Interviewer: What is the target?

Designer: It is Beta-glucoside bgl operon antiterminator from Enterobacterales, possibly a single domain of it. The site is a mostly helical surface with hydrophobic and charged side chains.

Interviewer: The target sequence is MAQTMQSVKMLKDIFNLVQYHFKQQIDTDSINYSRFLVHMQFFLQRLQEGELDGARDSFLLVQVIKAYPDAYRCALLIRDYVKAQLDITLGGNELLWLTVHLVRIAGLDA

The starting minibinder is MSELEKLEEESEKVTQDTIKRIVEKLLEFIDKSPKSPATKKKIKKIVKSIIDLIEKSDDEESKKLLVEIILHLAGNGFDIYEIFRVMRSAR

Structure prediction before any mutation:
């Protein structure tokens, strides 16, 4: 119960962060929003269960930063939020994961 | 040394040959996926066309093309953490 309420709060805060960052009103009836929510719920659950992917081999992060710097900046805001809320430090693979999903929800991929 | 400089050093060690191995493993992952046959056919066609571009590419361009593959997989509902596991297993 308490974990579920915290996760709901964190999902809401992250979604507001994303909408504010991209200056978009994301359609909450869209399939892309529903997928983003499910992915973020799963992501937060994995973090709280201690299932970090070990960040050492995030070689693609450089390419993603170059291609999608604005999405990466949003991923860093989420990183800071997660550190503040859960005391978990996200690594390169988590940042890459976040950035990929942010690219898709913000419609930055052609 | 900055976090970005460390990432760039690690990225520079990745070659076209490594990228080709990763993409081959991703094709196997797609085949074994429980996605519909139509989804698998669509994504495999895209990935194979990107493989053709990788064959003509240097190390840096090959890495950019791998990012395109990852974005297509994410757009078709594939689990990105499983993709990362596949990528690690290929190296």
């Amino acid at each position: 119960m308490a974990q579920t309420m915290q996760s709901v709060k964190m999902l809401k805060d992250i979604f507001n962060l994303v909408q504010y960052h991209f200056k978009q009103q994301i359609d909450t009836d869209s399939i892309n929003y529903s997928r983003f929510l499910v992915h973020m719920q799963f992501f937060l659950q994995r973090l709280q269960e201690g299932e970090l992917d070990g960040a050492r081999d995030s070689f693609l992060l450089v390419q993603v930063i170059k291609a999608y710097p604005d999405a990466y900046r949003c991923a860093l805001l989420i990183r800071d939020y997660v550190k503040a809320q859960l005391d978990i430090t996200l690594g390169g693979n988590e940042l890459l994961w976040l950035t990929v999903h942010l690219v898709r929800i913000a419609g930055l991929d052609a | 040394m900055s976090e970005l400089e460390k990432l760039e050093e690690e990225s520079e060690k990745v070659t076209q040959d490594t990228i080709k191995r990763i993409v081959e493993k991703l094709l196997e992952f797609i085949d074994k996926s429980p996605k519909s046959p139509a989804t698998k056919k669509k994504i495999k066609k895209i990935v194979k066309s990107i493989i053709d571009l990788i064959e003509k590419s240097d190390d840096e361009e090959s890495k950019k093309l791998l990012v395109e593959i990852i974005l297509h997989l994410a757009g078709n509902g594939f689990d990105i953490y499983e993709i990362f596991r596949v990528m690690r297993s290929a190296r």

How do they meet?

Designer: The binder's helices surround target F59 and L60 and extend across W97 and V100, while binder R88 and R91 form salt bridges with target D53 and D57. All structures and binding changes here are computed predictions, with no laboratory measurement behind them.

Interviewer: What does the binder mutant L7M/Y81R do?

Designer: Predicted affinity is about the same, so neither replacement is kept. In helix 1, M7 adds target S58 to its L61 contact. In helix 5, R81 gives up tyrosine's contacts with target F43, D53 and W97 and sits beside the similarly charged R46. A gain and a loss may cancel.

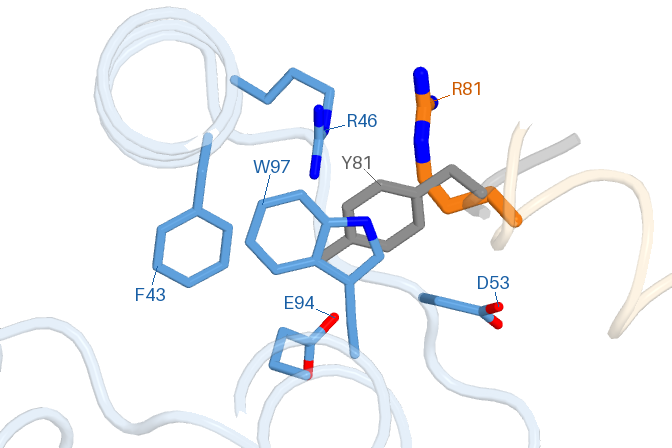
Y81R near target F43, R46, D53 and W97, with the old side chain gray, the new one orange and target residues blue. Throughout, dashed lines are the polar contacts of just the one model drawn; some don't hold up in repeat predictions, and the text doesn't count them.

Interviewer: And L7M/I80L?

Designer: Predicted affinity is much higher, making this the best design so far. M7 again reaches target S58. In helix 5, L80 touches target W97, V100 and H101, just as isoleucine does. Leucine branches farther from the backbone and may fit that surface better, but neither replacement is tested alone.

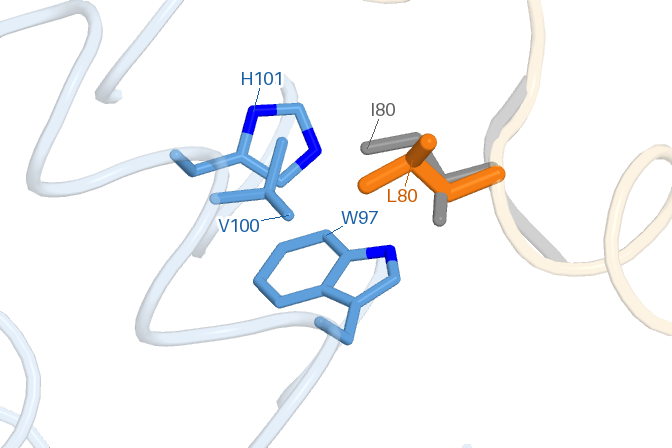
I80L with target W97, V100 and H101.

Interviewer: Building on that, what about L71Y?

Designer: It is predicted to destabilize the complex greatly, so leucine stays. L71, in helix 4, rests against target Y68 and V103. Tyrosine loses Y68 and hydrogen-bonds to R104 and D109. Those bonds apparently cannot make up for leucine's hydrophobic fit.

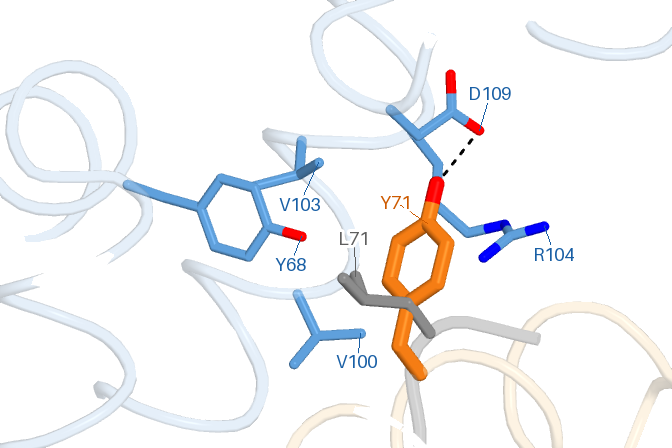
L71Y with target Y68, V103, R104 and D109.

Interviewer: How does E3K/L80H fare?

Designer: Predicted affinity is far lower, and the mutant is dropped. K3 in helix 1 forfeits a salt bridge with target R56. H80 hydrogen-bonds to target W97 but loses V100 and H101, suggesting that a polar ring suits this patch poorly. Either replacement could be responsible.

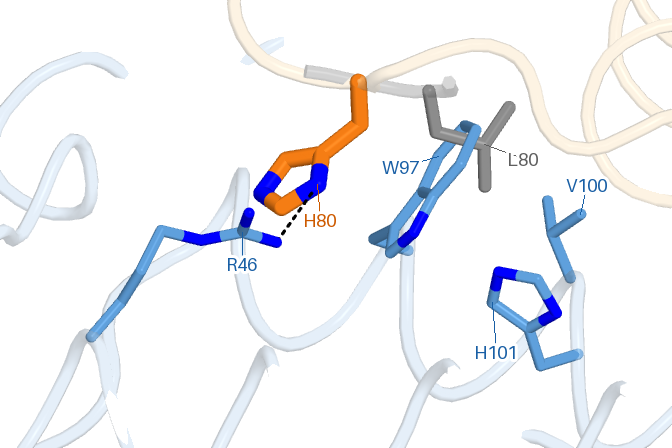
L80H with target W97, V100 and H101.

Interviewer: What happens with K63T/R88W?

Designer: This pair is predicted to destabilize the complex severely and is discarded. In helix 4, T63 keeps lysine's contacts with target F59 and Q63. In helix 5, W88 lies against target D53 and R56 but cannot make arginine's salt bridges to D53 and D57. Binder S11 and I19 also lose target F59, so the disturbance seems to spread.

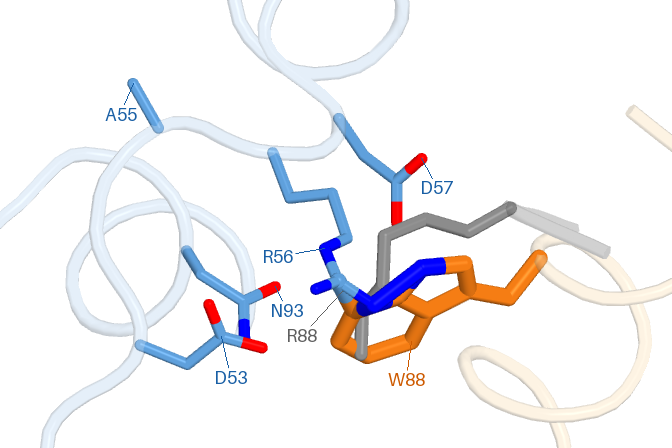
R88W with target D53, R56 and D57.

Interviewer: And K63R/F84E?

Designer: Much lower predicted affinity rules it out. R63 retains target Q63 but loses F59. In helix 5, F84 covers target N93, L96 and W97, whereas glutamate reaches only N93. Putting a charge in place of that aromatic cover is plausibly costly, though R63 may contribute.

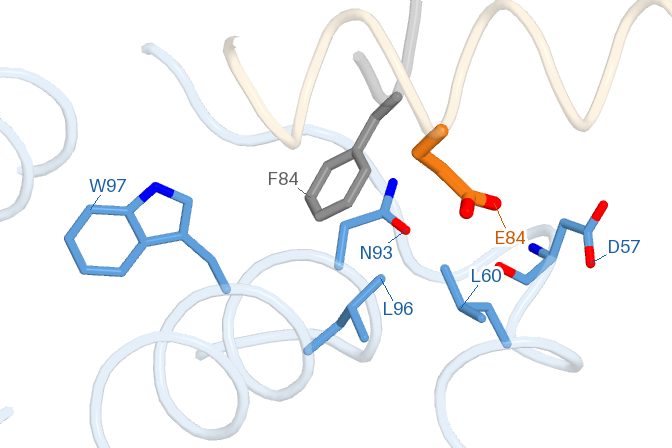
F84E with target N93, L96 and W97.

Interviewer: What about E60L/V67M?

Designer: Predicted affinity is lower, so both are set aside. These helix 4 positions each contact target Q63. Leucine cannot make binder E60's hydrogen bond to it, and M67 loses it while keeping target L60 and V64. Weaker contact with Q63 may explain the decline.

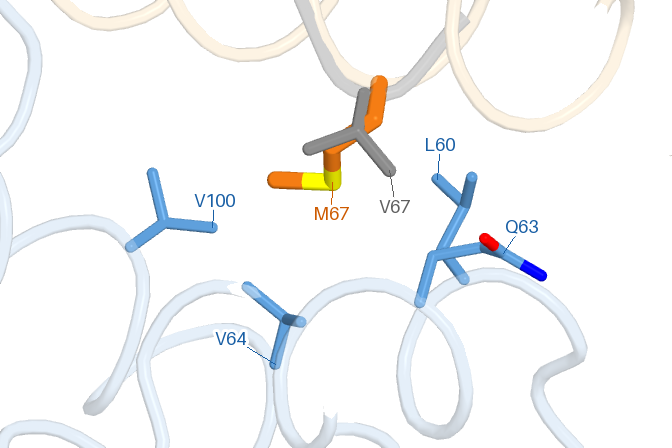
V67M with target L60, Q63 and V64.

Interviewer: What does I22L do?

Designer: It leaves predicted affinity essentially unchanged and is not adopted. Either side chain reaches target F59 from helix 2. Binder E60's hydrogen bond to target Q63 disappears here too, which suggests that this bond alone matters little.

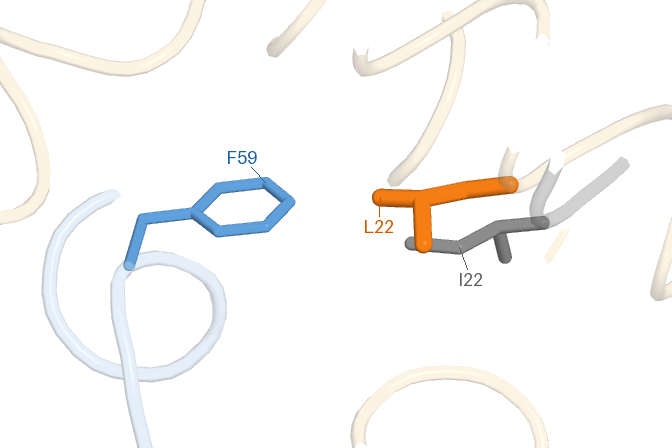
I22L with target F59.

Interviewer: And G77E/Y81R?

Designer: The pair is predicted to stabilize the complex and becomes the best design so far. Loop residue G77 has no consistent target contact, while glutamate makes a salt bridge with target R35 and a hydrogen bond to H39. R81 loses target W97 and stays near R46. The new polar contacts are the likelier source of the gain, although G77E is not isolated.

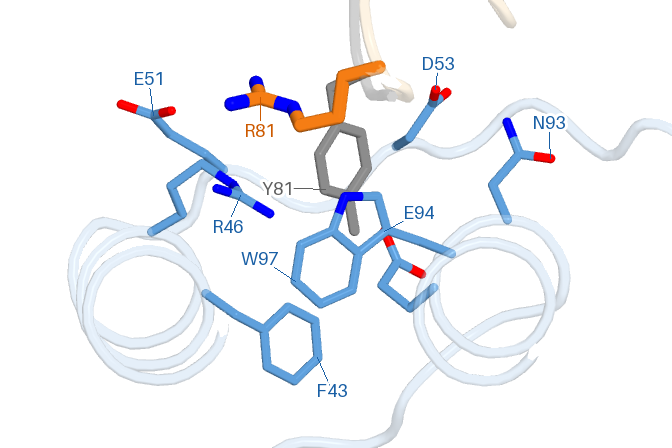
Y81R with target R46 and W97.

Interviewer: From there, how does E77K/R81Q fare?

Designer: Predicted affinity is sharply lower, so E77 and R81 remain. K77 loses both polar bonds and brings a positive charge up to target R35. Q81 removes the like-charge pairing with target R46 and regains W97, so I suspect the charge reversal at 77.

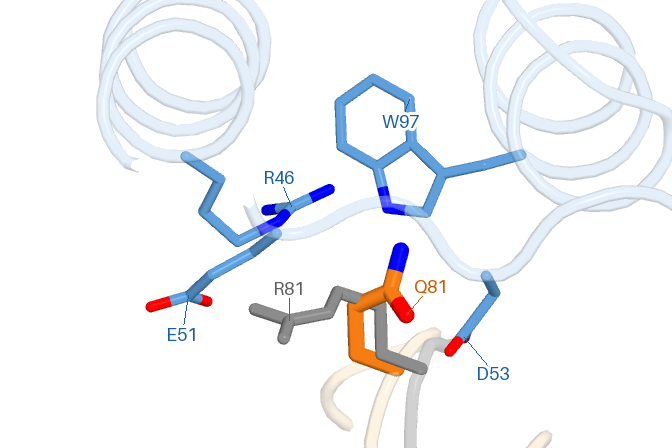
R81Q with target R46 and W97.

Interviewer: What about K63F/L71I?

Designer: This mutant is predicted to be strongly destabilizing for the complex and is rejected. F63 keeps target F59 and Q63, and I71 adds V100, R104 and D109 to leucine's partners. Binder I19 loses target F59, but the contacts do not readily explain so large a drop.

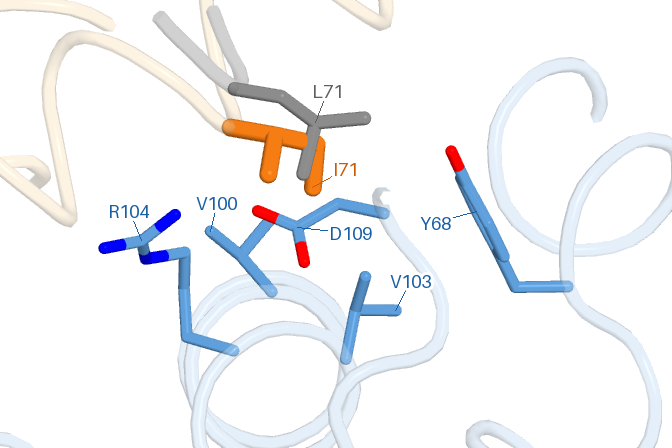
L71I with target Y68, V100, V103, R104 and D109.

Interviewer: And R88A?

Designer: Predicted affinity hardly moves, and arginine is retained. Alanine loses the contacts with target D53 and A55, but binder R85 now forms a salt bridge with D53, perhaps compensating.

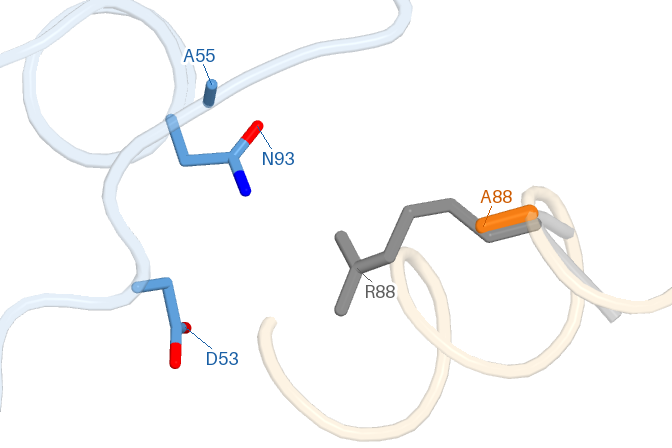
R88A with target D53 and A55.

Interviewer: What happens with K64D/R88W?

Designer: Predicted affinity is much lower, and neither is kept. In helix 4, K64 only grazes target Q63, and aspartate makes no lasting contact. W88 trades the salt bridge to target D53 for contacts with R56 and D57. Since alanine is tolerated there, tryptophan's bulk is more suspect than the lost charge, but both tryptophan mutants carry another replacement.

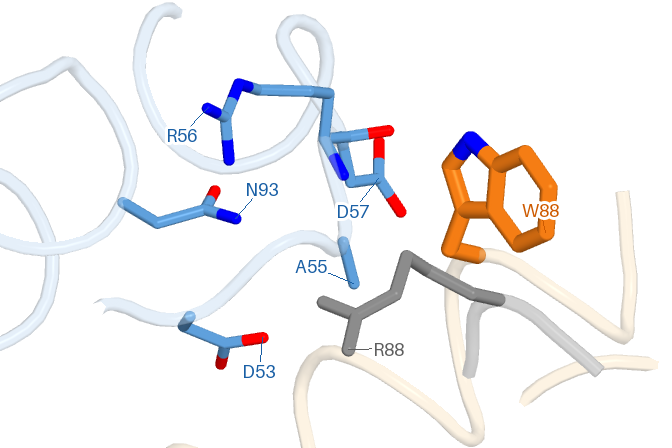
R88W with target D53, R56 and D57.

Interviewer: How about L71A/L80P?

Designer: A large predicted destabilization of the complex excludes it. A71 loses target Y68 and V103. P80 keeps only target W97 and may distort helix 5, while nearby binder E77 loses its bonds to target R35 and H39. Both replacements remove hydrophobic contact.

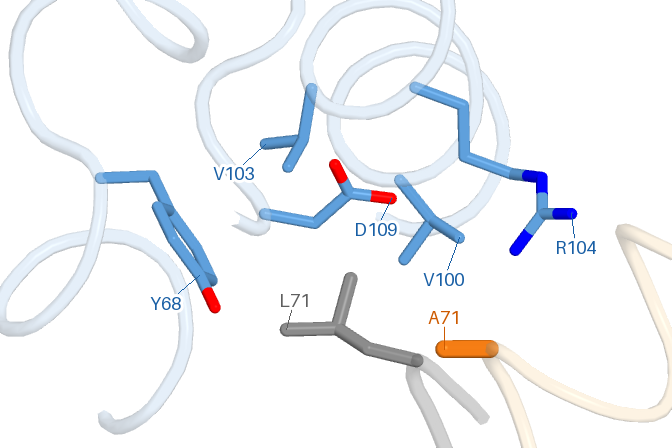
L71A with target Y68, V100, V103 and R104.

Interviewer: And R81E/R91F?

Designer: Predicted affinity is far lower, so both arginines stay. E81 gains a salt bridge with target R46. At the binder's C-terminus, F91 keeps target F59 but loses the salt bridge to D57. That loss may outweigh the gain, though the two effects cannot be separated.

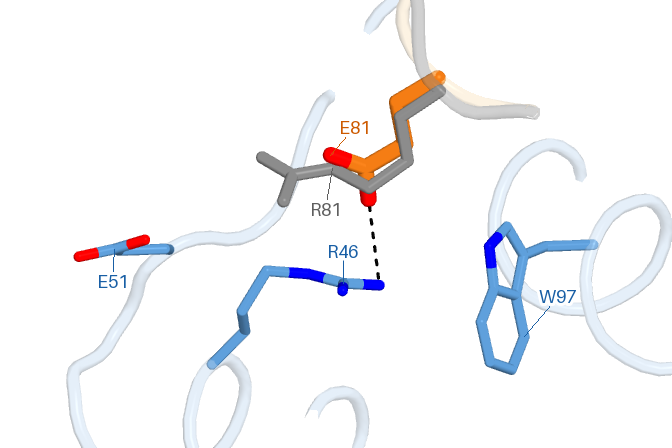
R81E with target R46.

Interviewer: What does M87V do?

Designer: It is predicted to stabilize the complex and is carried forward. In helix 5, methionine touches target F59 and L60, while valine touches only L60. A compact side chain may ease crowding, but the contacts alone do not explain the gain.

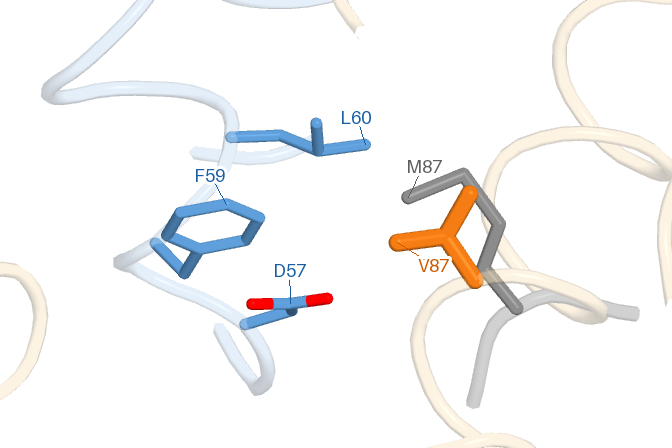
M87V with target F59 and L60.

Interviewer: Which design is best overall?

Designer: The one carrying L7M/G77E/I80L/Y81R/M87V, with much higher predicted affinity than the start. Its sequence is MSELEKMEEESEKVTQDTIKRIVEKLLEFIDKSPKSPATKKKIKKIVKSIIDLIEKSDDEESKKLLVEIILHLAGNEFDLREIFRVVRSAR

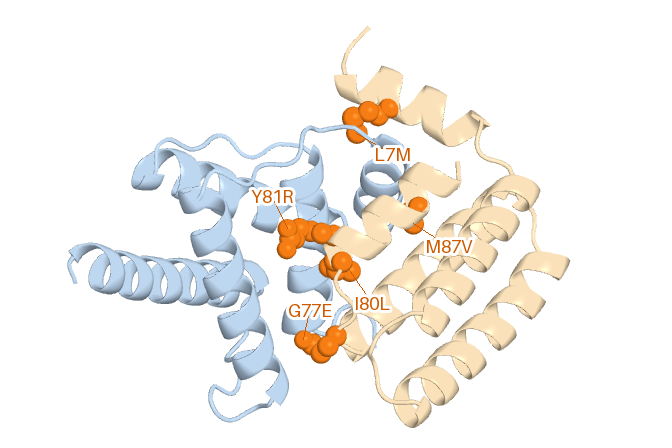
The final complex, with the target pale blue, the binder pale orange and side chains that differ from the start as orange spheres.

Interviewer: So what does this target want from a binder?

Designer: The predictions favor a well-fitted hydrophobic core. That means binder L71 against target Y68 and V103, L80 against W97, V100 and H101, F84 over L96 and W97, and a compact V87 at L60. Binder V14, I19, K63 and L66 surround target F59, with M7 alongside at L61. Around the edge, they favor an acidic residue at binder 77 for target R35 and H39, and arginine at 91 for target D57. Binder position 22 accepts leucine, and 88 accepts alanine.

They disfavor tyrosine at binder 71. With less certainty, because these replacements come in pairs, they also argue against other departures from leucine at 71, replacing K63, histidine or proline at 80, an acid at 84, lysine at 77 and tryptophan at 88.